Interviewer: A leucine sits amid lysines and arginines on a helix of our target, the nucleotide exchange factor GrpE, forming a greasy spot in a positively charged surface.

The target sequence is: MWNWLKELFQKPPANDEHKKVLDLEREIQNFRLELTERDQLIDQLKQQLEQQRTSESNNISSAVGNQIEQLLTDTAAPVTQLLTQAHLLEAGKPVQAKDVLLVAKRLIRTLEDNGLTIVSQVGETVSFDSNLHEPLSTSTVITQGTEVVVRFAGISYQGKVIRKAGVEVST

The starting minibinder is: MRERYRELLELLIRAMESGSEEDFDAFRDEAEEILDEEDDLSDEFWQIMMLFLLYQFNVPPGRRR

Backbone model:
Amino acid sequence: MWNWLKELFQKPPANDEHKKVLDLEREIQNFRLELTERDQLIDQLKQQLEQQRTSESNNISSAVGNQIEQLLTDTAAPVTQLLTQAHLLEAGKPVQAKDVLLVAKRLIRTLEDNGLTIVSQVGETVSFDSNLHEPLSTSTVITQGTEVVVRFAGISYQGKVIRKAGVEVST
Amino acid sequence: MRERYRELLELLIRAMESGSEEDFDAFRDEAEEILDEEDDLSDEFWQIMMLFLLYQFNVPPGRRR
Repeated sequence: MWNWLKELFQKPPANDEHKKVLDLEREIQNFRLELTERDQLIDQLKQQLEQQRTSESNNISSAVGNQIEQLLTDTAAPVTQLLTQAHLLEAGKPVQAKDVLLVAKRLIRTLEDNGLTIVSQVGETVSFDSNLHEPLSTSTVITQGTEVVVRFAGISYQGKVIRKAGVEVST
Repeated sequence: MRERYRELLELLIRAMESGSEEDFDAFRDEAEEILDEEDDLSDEFWQIMMLFLLYQFNVPPGRRR
């Protein structure tokens, strides 16, 4: 009764394990090819993403440059007229203060057409609003709603205050 | 509007012909009124202002007294 000996001599042939090794090696080679293809696709997608980001950056830079150029184009005429008036004044020509102010009004109007908004008028009495007004004295604390006189106009653009109006307490 | 620019130009021509400061002041006052009242100034308005600037460029320096 040697059934356990009989089982020892009936061990499977080693060729089944050899076939399993070959099948695993083929599968590893297939995975390596797939990883290589995925790596190439990743590199291609990274390159396409970088090209897209560069294109978007260039489009934004162009749009900003066009807006600045338009502003400079619109302001060029009054600026050149001010430069000529300055030359004429130095040369003793009959340029009056009103002549300079008319050109300055042109420049201000051009800025307004490009989105500048004047906050408060010089000489106006207004209720103090810390969002719009700044005391001219740094030691002065003005209560919200106090009556103040505007000495310097404020400037805003698209609802953002760039420069607060300079004010003093009304007496 | 076009009529108002023609009138402005006539004021300037009269002032340039007379050399009178009173006539130039009339021109300046009218130019200021147009600028303050009109939202959309045409190139014609600014061409008239350029003519005035060119006149001032070509006038000899004034005597002080």

How do they meet?

Designer: Every structure and outcome here is computed, and none is measured. The binder's second and third helices and neighbouring loops lie against the region around that leucine, the target's Leu102. Residues we name up to 65 are the binder's, and all higher numbers are the target's. Each mutant is made from and compared with the incumbent, the best design so far.

Interviewer: What happens with histidine in place of Glu32?

Designer: Glu32, in the second helix, touches Leu102 and forms salt bridges with the target's Lys98 and Lys105. The mutation is expected to help, and it is kept. Histidine hydrogen-bonds to the Lys98 backbone and rests against Leu101 and Leu102, while the binder's Leu35 and Trp46 also reach Leu102. Covering these leucines may be worth more than the salt bridges.

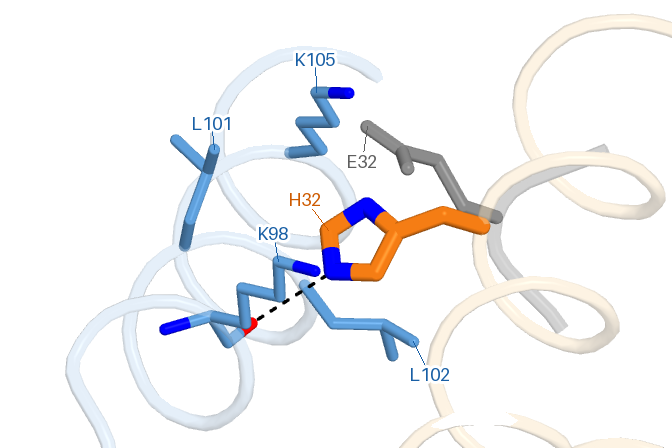
Histidine (orange) in place of Glu32 (gray), with the target's Lys98, Leu101, Leu102 and Lys105 in blue. In every panel, a dashed line is a polar contact in that particular model; only those that persist from model to model count as bonds in the text.

Interviewer: And leucine in place of both Met50 and Phe57?

Designer: In the third helix, Met50 has no lasting target contact, while Phe57 touches Thr84 and Leu88 and bonds to Lys93 through its backbone. This is a predicted loss. Both leucines repeat what their predecessors do, so the contacts leave it unexplained.

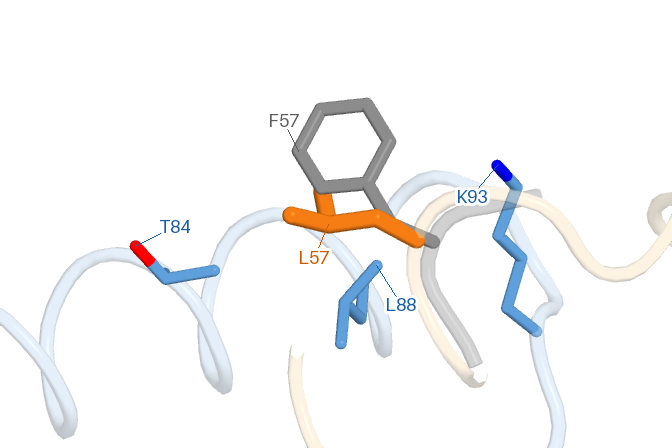
Leucine in place of Phe57, with the target's Thr84, Leu88 and Lys93.

Interviewer: What about glutamate in place of Trp46?

Designer: That third-helix tryptophan lies against Leu102 and Arg106. Replacing it is expected to hurt. Glutamate touches Ala77 and forms a salt bridge with Arg106, but that probably cannot make up for leaving this patch without an aromatic ring.

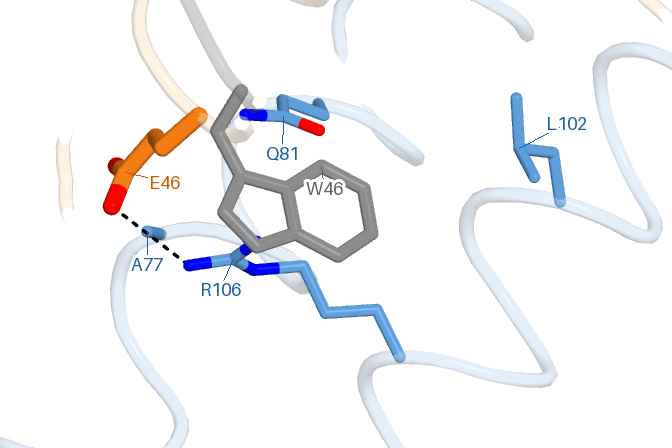
Glutamate in place of Trp46, with the target's Ala77, Gln81, Leu102 and Arg106.

Interviewer: Take aspartate in place of His32, with leucine in place of Asp39.

Designer: His32 holds the Lys98 backbone and both target leucines; Asp39, in the connecting loop, grazes Arg109. The predicted loss is large, with no reliable binding arrangement. A short acid may cover the leucines poorly, though either mutation could be responsible.

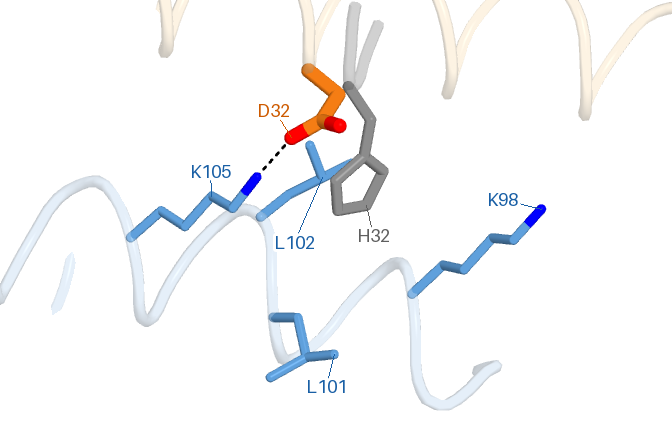
Aspartate in place of His32, with the target's Lys98, Leu101, Leu102 and Lys105.

Interviewer: How about glutamate in place of Asp25 and leucine in place of Glu38?

Designer: Asp25, in the second helix, just brushes Gln96, and the loop's Glu38 bonds to Arg109 through its backbone. Together the mutations are expected to hurt. Glu25 gains a salt bridge with Lys98 and Leu38 keeps the backbone bond, so the contacts offer no clear cause.

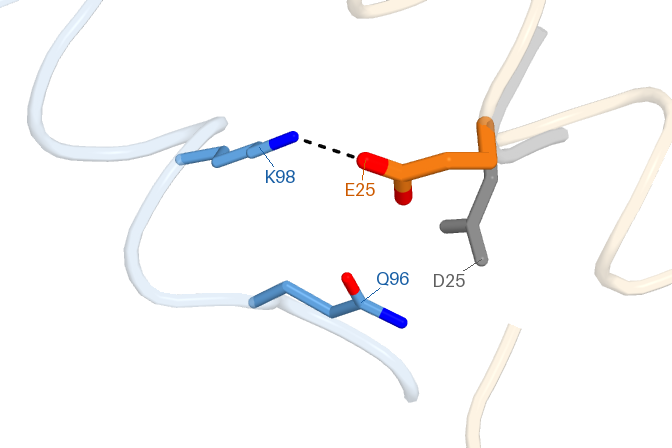
Glutamate in place of Asp25, with the target's Gln96 and Lys98.

Interviewer: Suppose we have aspartate in place of Glu21, glutamate in place of Asp39 and asparagine in place of Gln56.

Designer: Glu21, in the second helix, hydrogen-bonds to Gln96, and Asp39 skims Arg109. Gln56, in the third, bonds to Asp99 and the Pro94 backbone. A large loss is predicted, and the binder cannot be placed with confidence. Shortening residues 21 and 56 may put their partners out of reach, but neither change is isolated.

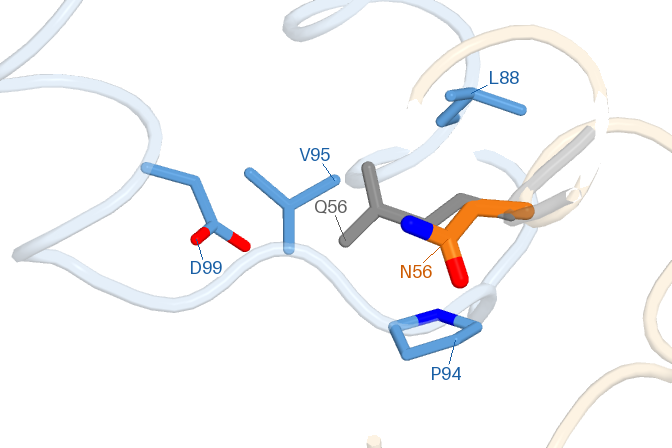
Asparagine in place of Gln56, with the target's Leu88, Pro94, Val95 and Asp99.

Interviewer: And glutamate in place of His32, with glycine in place of Asp39?

Designer: His32 still meets Lys98, Leu101 and Leu102, and Asp39 hardly reaches Arg109. The result is a predicted loss. Glutamate pairs with Lys98 but leaves both leucines, which fits the idea that covering them matters. Glycine stays marginal to the interface, though it may loosen the loop.

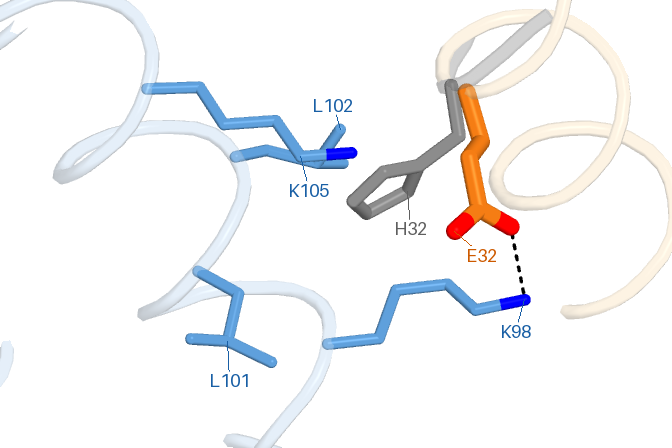
Glutamate in place of His32, with the target's Lys98, Leu101, Leu102 and Lys105.

Interviewer: What of tryptophan in place of Phe45, aspartate in place of Trp46 and leucine in place of Arg65?

Designer: Trp46 covers Leu102 and Arg106, while neighbouring Phe45 and terminal Arg65 have no stable target contact. This mutant is a predicted gain and becomes the incumbent. Trp45 takes over Leu102 and Arg106. Asp46 touches Ala77, forms a salt bridge with Arg106 and bonds through its backbone to Gln81, and Leu65's backbone bonds to Gln96. An acid at 46 may work once a neighbour supplies the ring, although no single mutation can take the credit.

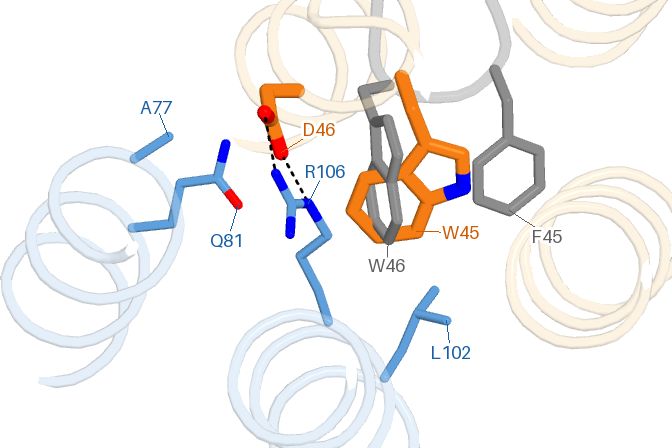
Aspartate in place of Trp46 and tryptophan in place of Phe45, with the target's Ala77, Gln81, Leu102 and Arg106.

Interviewer: How does arginine in place of Leu35 fare?

Designer: Leu35, in the second helix, nestles against Lys105 and Arg106, its backbone bonded to Arg109. Arginine is expected to hurt badly, and no dependable complex emerges. It probably introduces repulsion among those positive side chains.

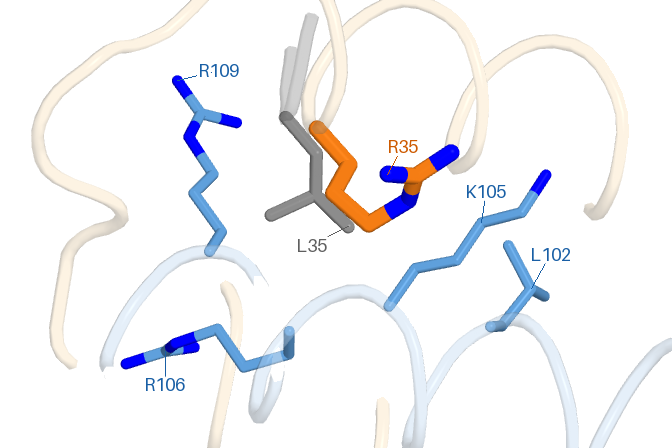
Arginine in place of Leu35, with the target's Leu102, Lys105, Arg106 and Arg109.

Interviewer: Consider valine in place of Glu21, methionine in place of Leu35 and glutamate in place of Asp39.

Designer: Glu21 now pairs with Lys98, Leu35 touches Lys105 and Arg106, and the backbones of 35 and 39 bond to Arg109. The prediction is essentially unchanged, so the incumbent stays. Valine loses the salt bridge, methionine keeps leucine's contacts and adds Leu102, and Glu39 retains the backbone bond. Position 35 seems to accept another hydrophobic residue, though opposing effects could cancel.

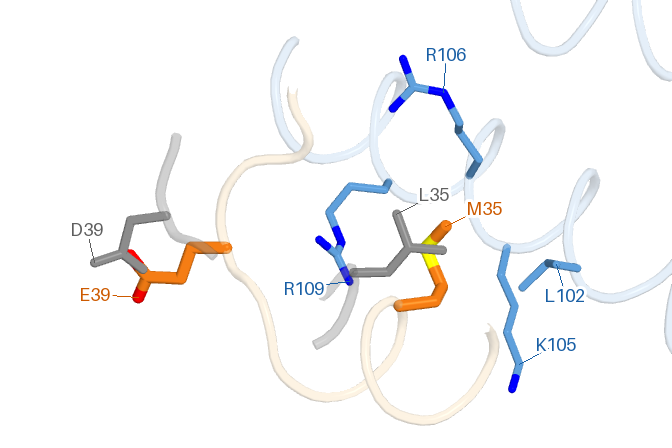
Methionine in place of Leu35 and glutamate in place of Asp39, with the target's Leu102, Lys105, Arg106 and Arg109.

Interviewer: And aspartate in place of Leu41?

Designer: This loop leucine leans on Arg106 and Arg109. The mutation brings a large predicted loss and leaves the binder's position uncertain. Arginines have hydrocarbon stems as well as charged tips, and these apparently suit a nonpolar neighbour here better than a short acid.

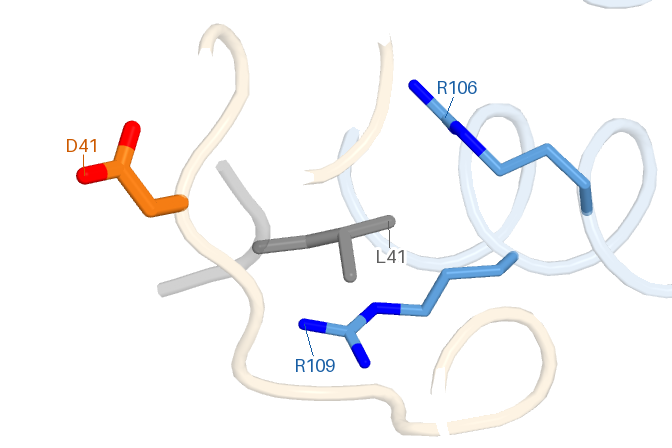
Aspartate in place of Leu41, overlaid on the earlier design's pose, with the target's Arg106 and Arg109.

Interviewer: What about alanine in place of both Phe57 and Arg63?

Designer: Phe57 touches Thr84, His87 and Leu88, with its backbone bonded to Lys93; Arg63, in the tail, grazes Pro94. The pair is expected to help and is carried forward. Ala57 keeps Leu88 and the backbone bond, and Ala63 remains peripheral. Hydrogen bonds return from Glu21 to Gln96, and from Gln56 to Asp99 and the Pro94 backbone. Less bulk may let the helix settle, or less positive charge may suit this basic surface.

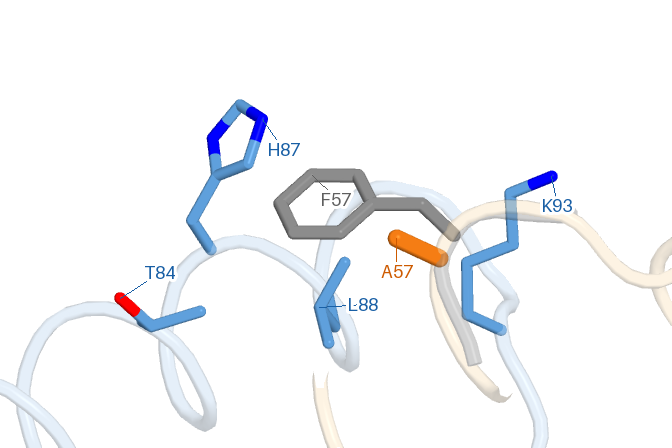
Alanine in place of Phe57, with the target's Thr84, His87, Leu88 and Lys93.

Interviewer: Take isoleucine in place of Phe24, with glutamate in place of His32.

Designer: Phe24, in the second helix, has no persistent target contact; His32 now touches Leu102 and hydrogen-bonds to Lys105. A loss is predicted. Glutamate keeps both partners, forming a salt bridge with Lys105, and Ile24 stays off the target, but the binder's Met49 loses Val103. Histidine again seems preferable, though Ile24 could disturb the binder's own packing.

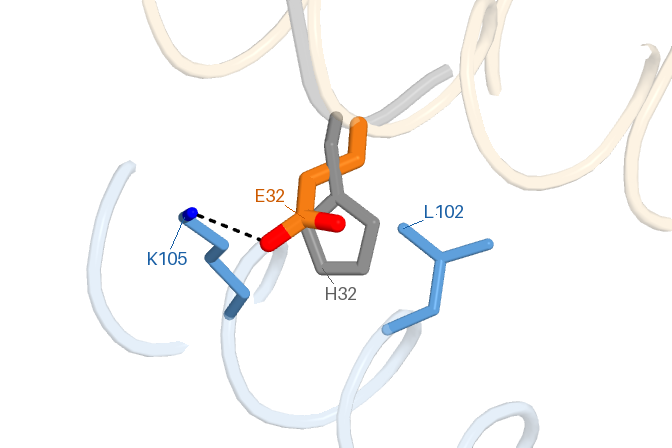
Glutamate in place of His32, with the target's Leu102 and Lys105.

Interviewer: And proline in place of Ala57, with alanine in place of Pro61?

Designer: Ala57 meets Leu88 and Lys93, while the tail's Pro61 skims Ala91, Gly92 and Lys93. These mutations are expected to hurt. Pro57 only brushes Pro94, Ala61 has no regular partner, and residues 56, 57 and 59 lose hydrogen bonds to that target loop. Proline, lacking a backbone amide hydrogen, plausibly distorts the end of the helix.

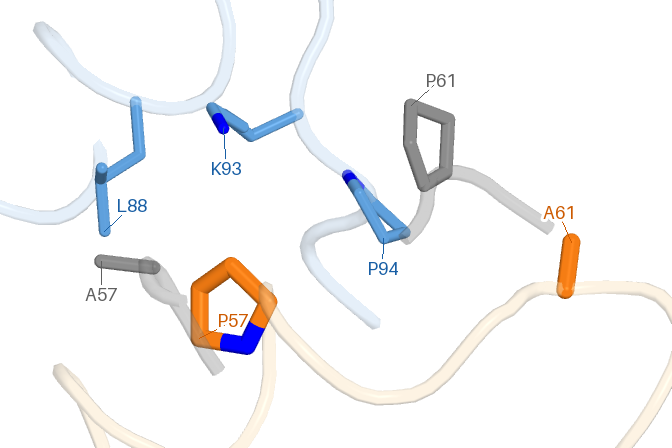
Proline in place of Ala57 and alanine in place of Pro61, with the old binder overlaid on the new pose beside the target's Leu88, Lys93 and Pro94.

Interviewer: What does glutamate in place of Val59 do?

Designer: Val59, in the tail, rests on Pro94 and bonds through its backbone to Lys93. The mutation is predicted to be neutral and is not kept. Glutamate preserves both contacts, suggesting that they depend little on the side chain.

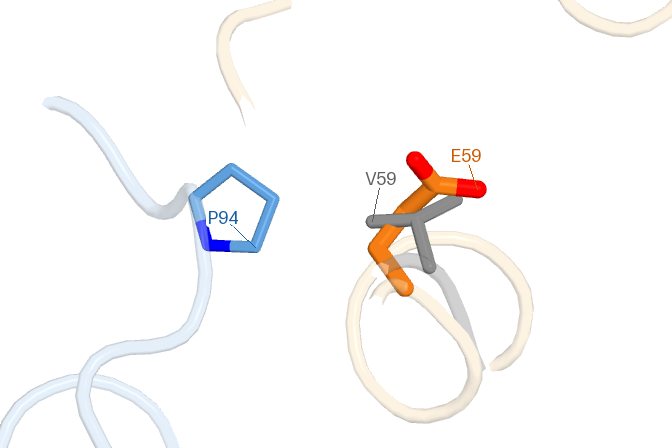
Glutamate in place of Val59, with the target's Pro94.

Interviewer: How about asparagine in place of Arg28?

Designer: Arg28, in the second helix, forms a salt bridge with Asp99 and lies against Lys98 despite their like charges. The predicted loss is large. Asparagine touches Lys98 and Leu102 and hydrogen-bonds to Asp99, while Glu21 loses Gln96, Leu41 loses Arg109 and Met49 loses Gln81. A short neutral amide probably cannot replace arginine's reach and charge.

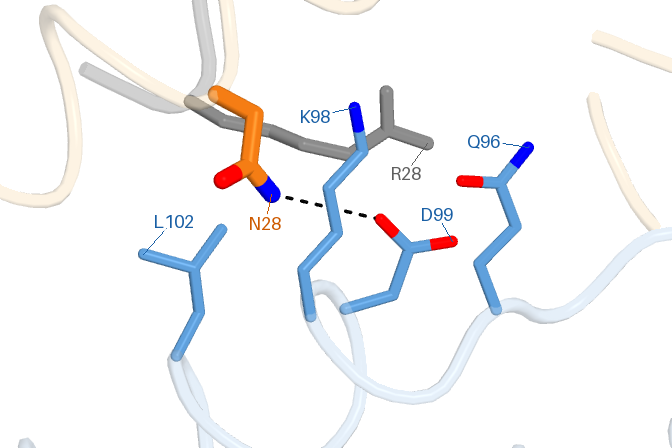
Asparagine in place of Arg28, with the target's Gln96, Lys98, Asp99 and Leu102.

Interviewer: And proline in place of Ala63?

Designer: Ala63 makes only glancing contact with Pro94. No real change is expected, and alanine stays. Pro63 has no settled contact and Leu65 lets go of the target, but Gln56 and Gly62 gain contacts with the target's loop, which may compensate.

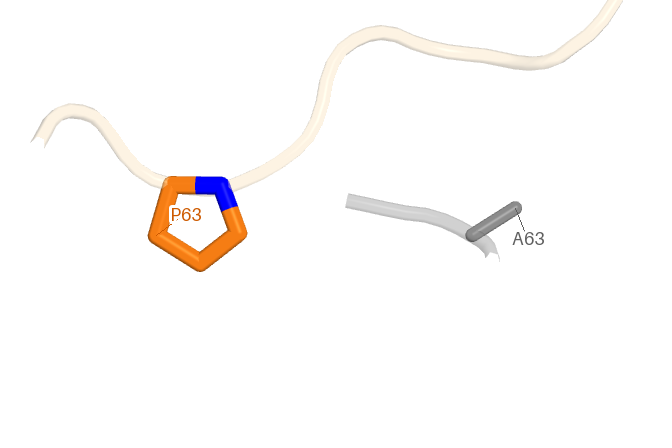
Proline in place of Ala63, with the old binder overlaid on the new pose and no target residue near enough to draw.

Interviewer: Suppose we have glutamine in place of Leu41, threonine in place of Asp46 and tyrosine in place of Pro61.

Designer: Leu41 lies on Arg106 and Arg109, Asp46 engages Ala77, Gln81 and Arg106, and Pro61 brushes Ala91 through Lys93. The combination is expected to hurt greatly, leaving no trustworthy placement. Losing both hydrophobic contact and a salt bridge at Arg106 is a plausible cause, though tyrosine may contribute.

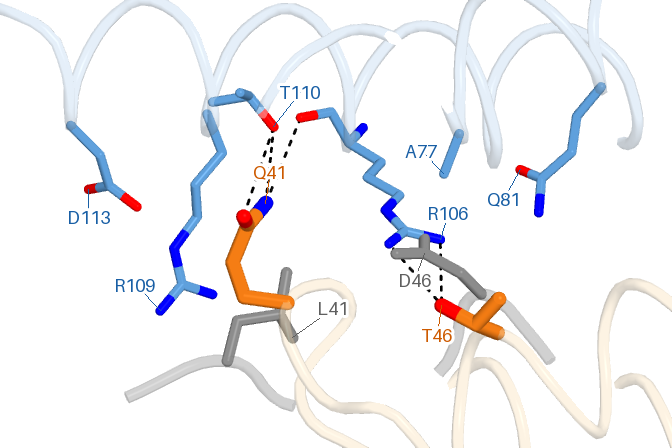
Glutamine in place of Leu41 and threonine in place of Asp46, with the target's Ala77, Gln81, Arg106, Arg109, Thr110 and Asp113.

Interviewer: What about serine in place of Arg28 and arginine in place of Leu53?

Designer: Arg28 meets Lys98 and Asp99, and Leu53, in the third helix, sits against Gln81 and Gln85. This is a large predicted loss, with the complex too uncertain to read. Serine cannot form the Asp99 salt bridge, which may be enough, but Arg53 could also fit poorly.

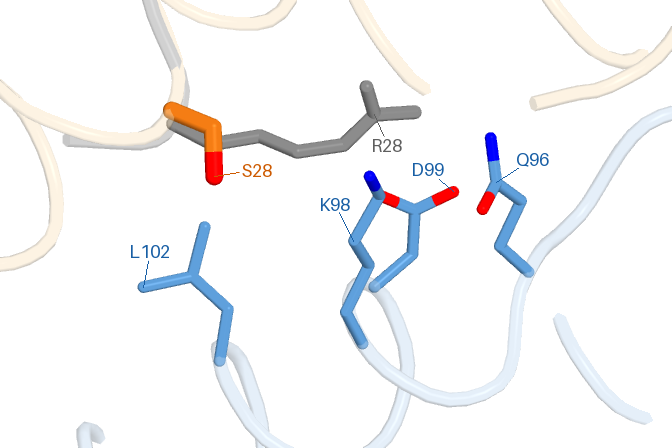
Serine in place of Arg28, overlaid on the earlier design's pose, with the target's Gln96, Lys98, Asp99 and Leu102.

Interviewer: Which design comes out best overall?

Designer: The one carrying His32, Trp45, Asp46, Ala57, Ala63 and Leu65. It is a large predicted gain over the start, with a confidently modelled interface.

Its sequence is: MRERYRELLELLIRAMESGSEEDFDAFRDEAHEILDEEDDLSDEWDQIMMLFLLYQANVPPGARL

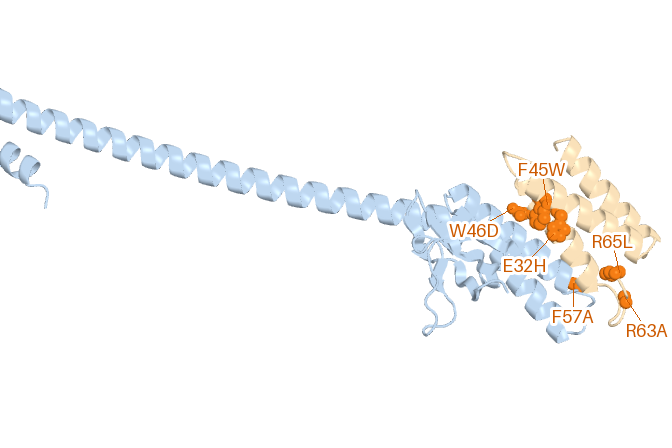
The whole final complex, with the target pale blue, the binder pale orange and side chains that differ from the start as orange spheres.

Interviewer: So what does this target want from a binder?

Designer: The predictions favor covering the target's Leu102 and the stems of Lys105, Arg106 and Arg109. On the binder, that means histidine at 32, leucine or perhaps methionine at 35, leucine at 41 and a tryptophan at 45 or 46. They also favor precisely placed charges: arginine at 28 for Asp99 and, alongside Trp45, aspartate at 46 for Arg106. Near the target's loop, the preferred design has glutamine at 56 for hydrogen bonding and a small alanine at 57, though the evidence for both comes from combined mutations. Positions 59 and 63 look tolerant.

The predictions argue against positive charge at 35, polar residues at 41, short side chains at 28, acids at 32, proline at 57 and removing the tryptophan without a replacement. Basic as this surface is, an added acid does not appear to repay lost hydrophobic contact.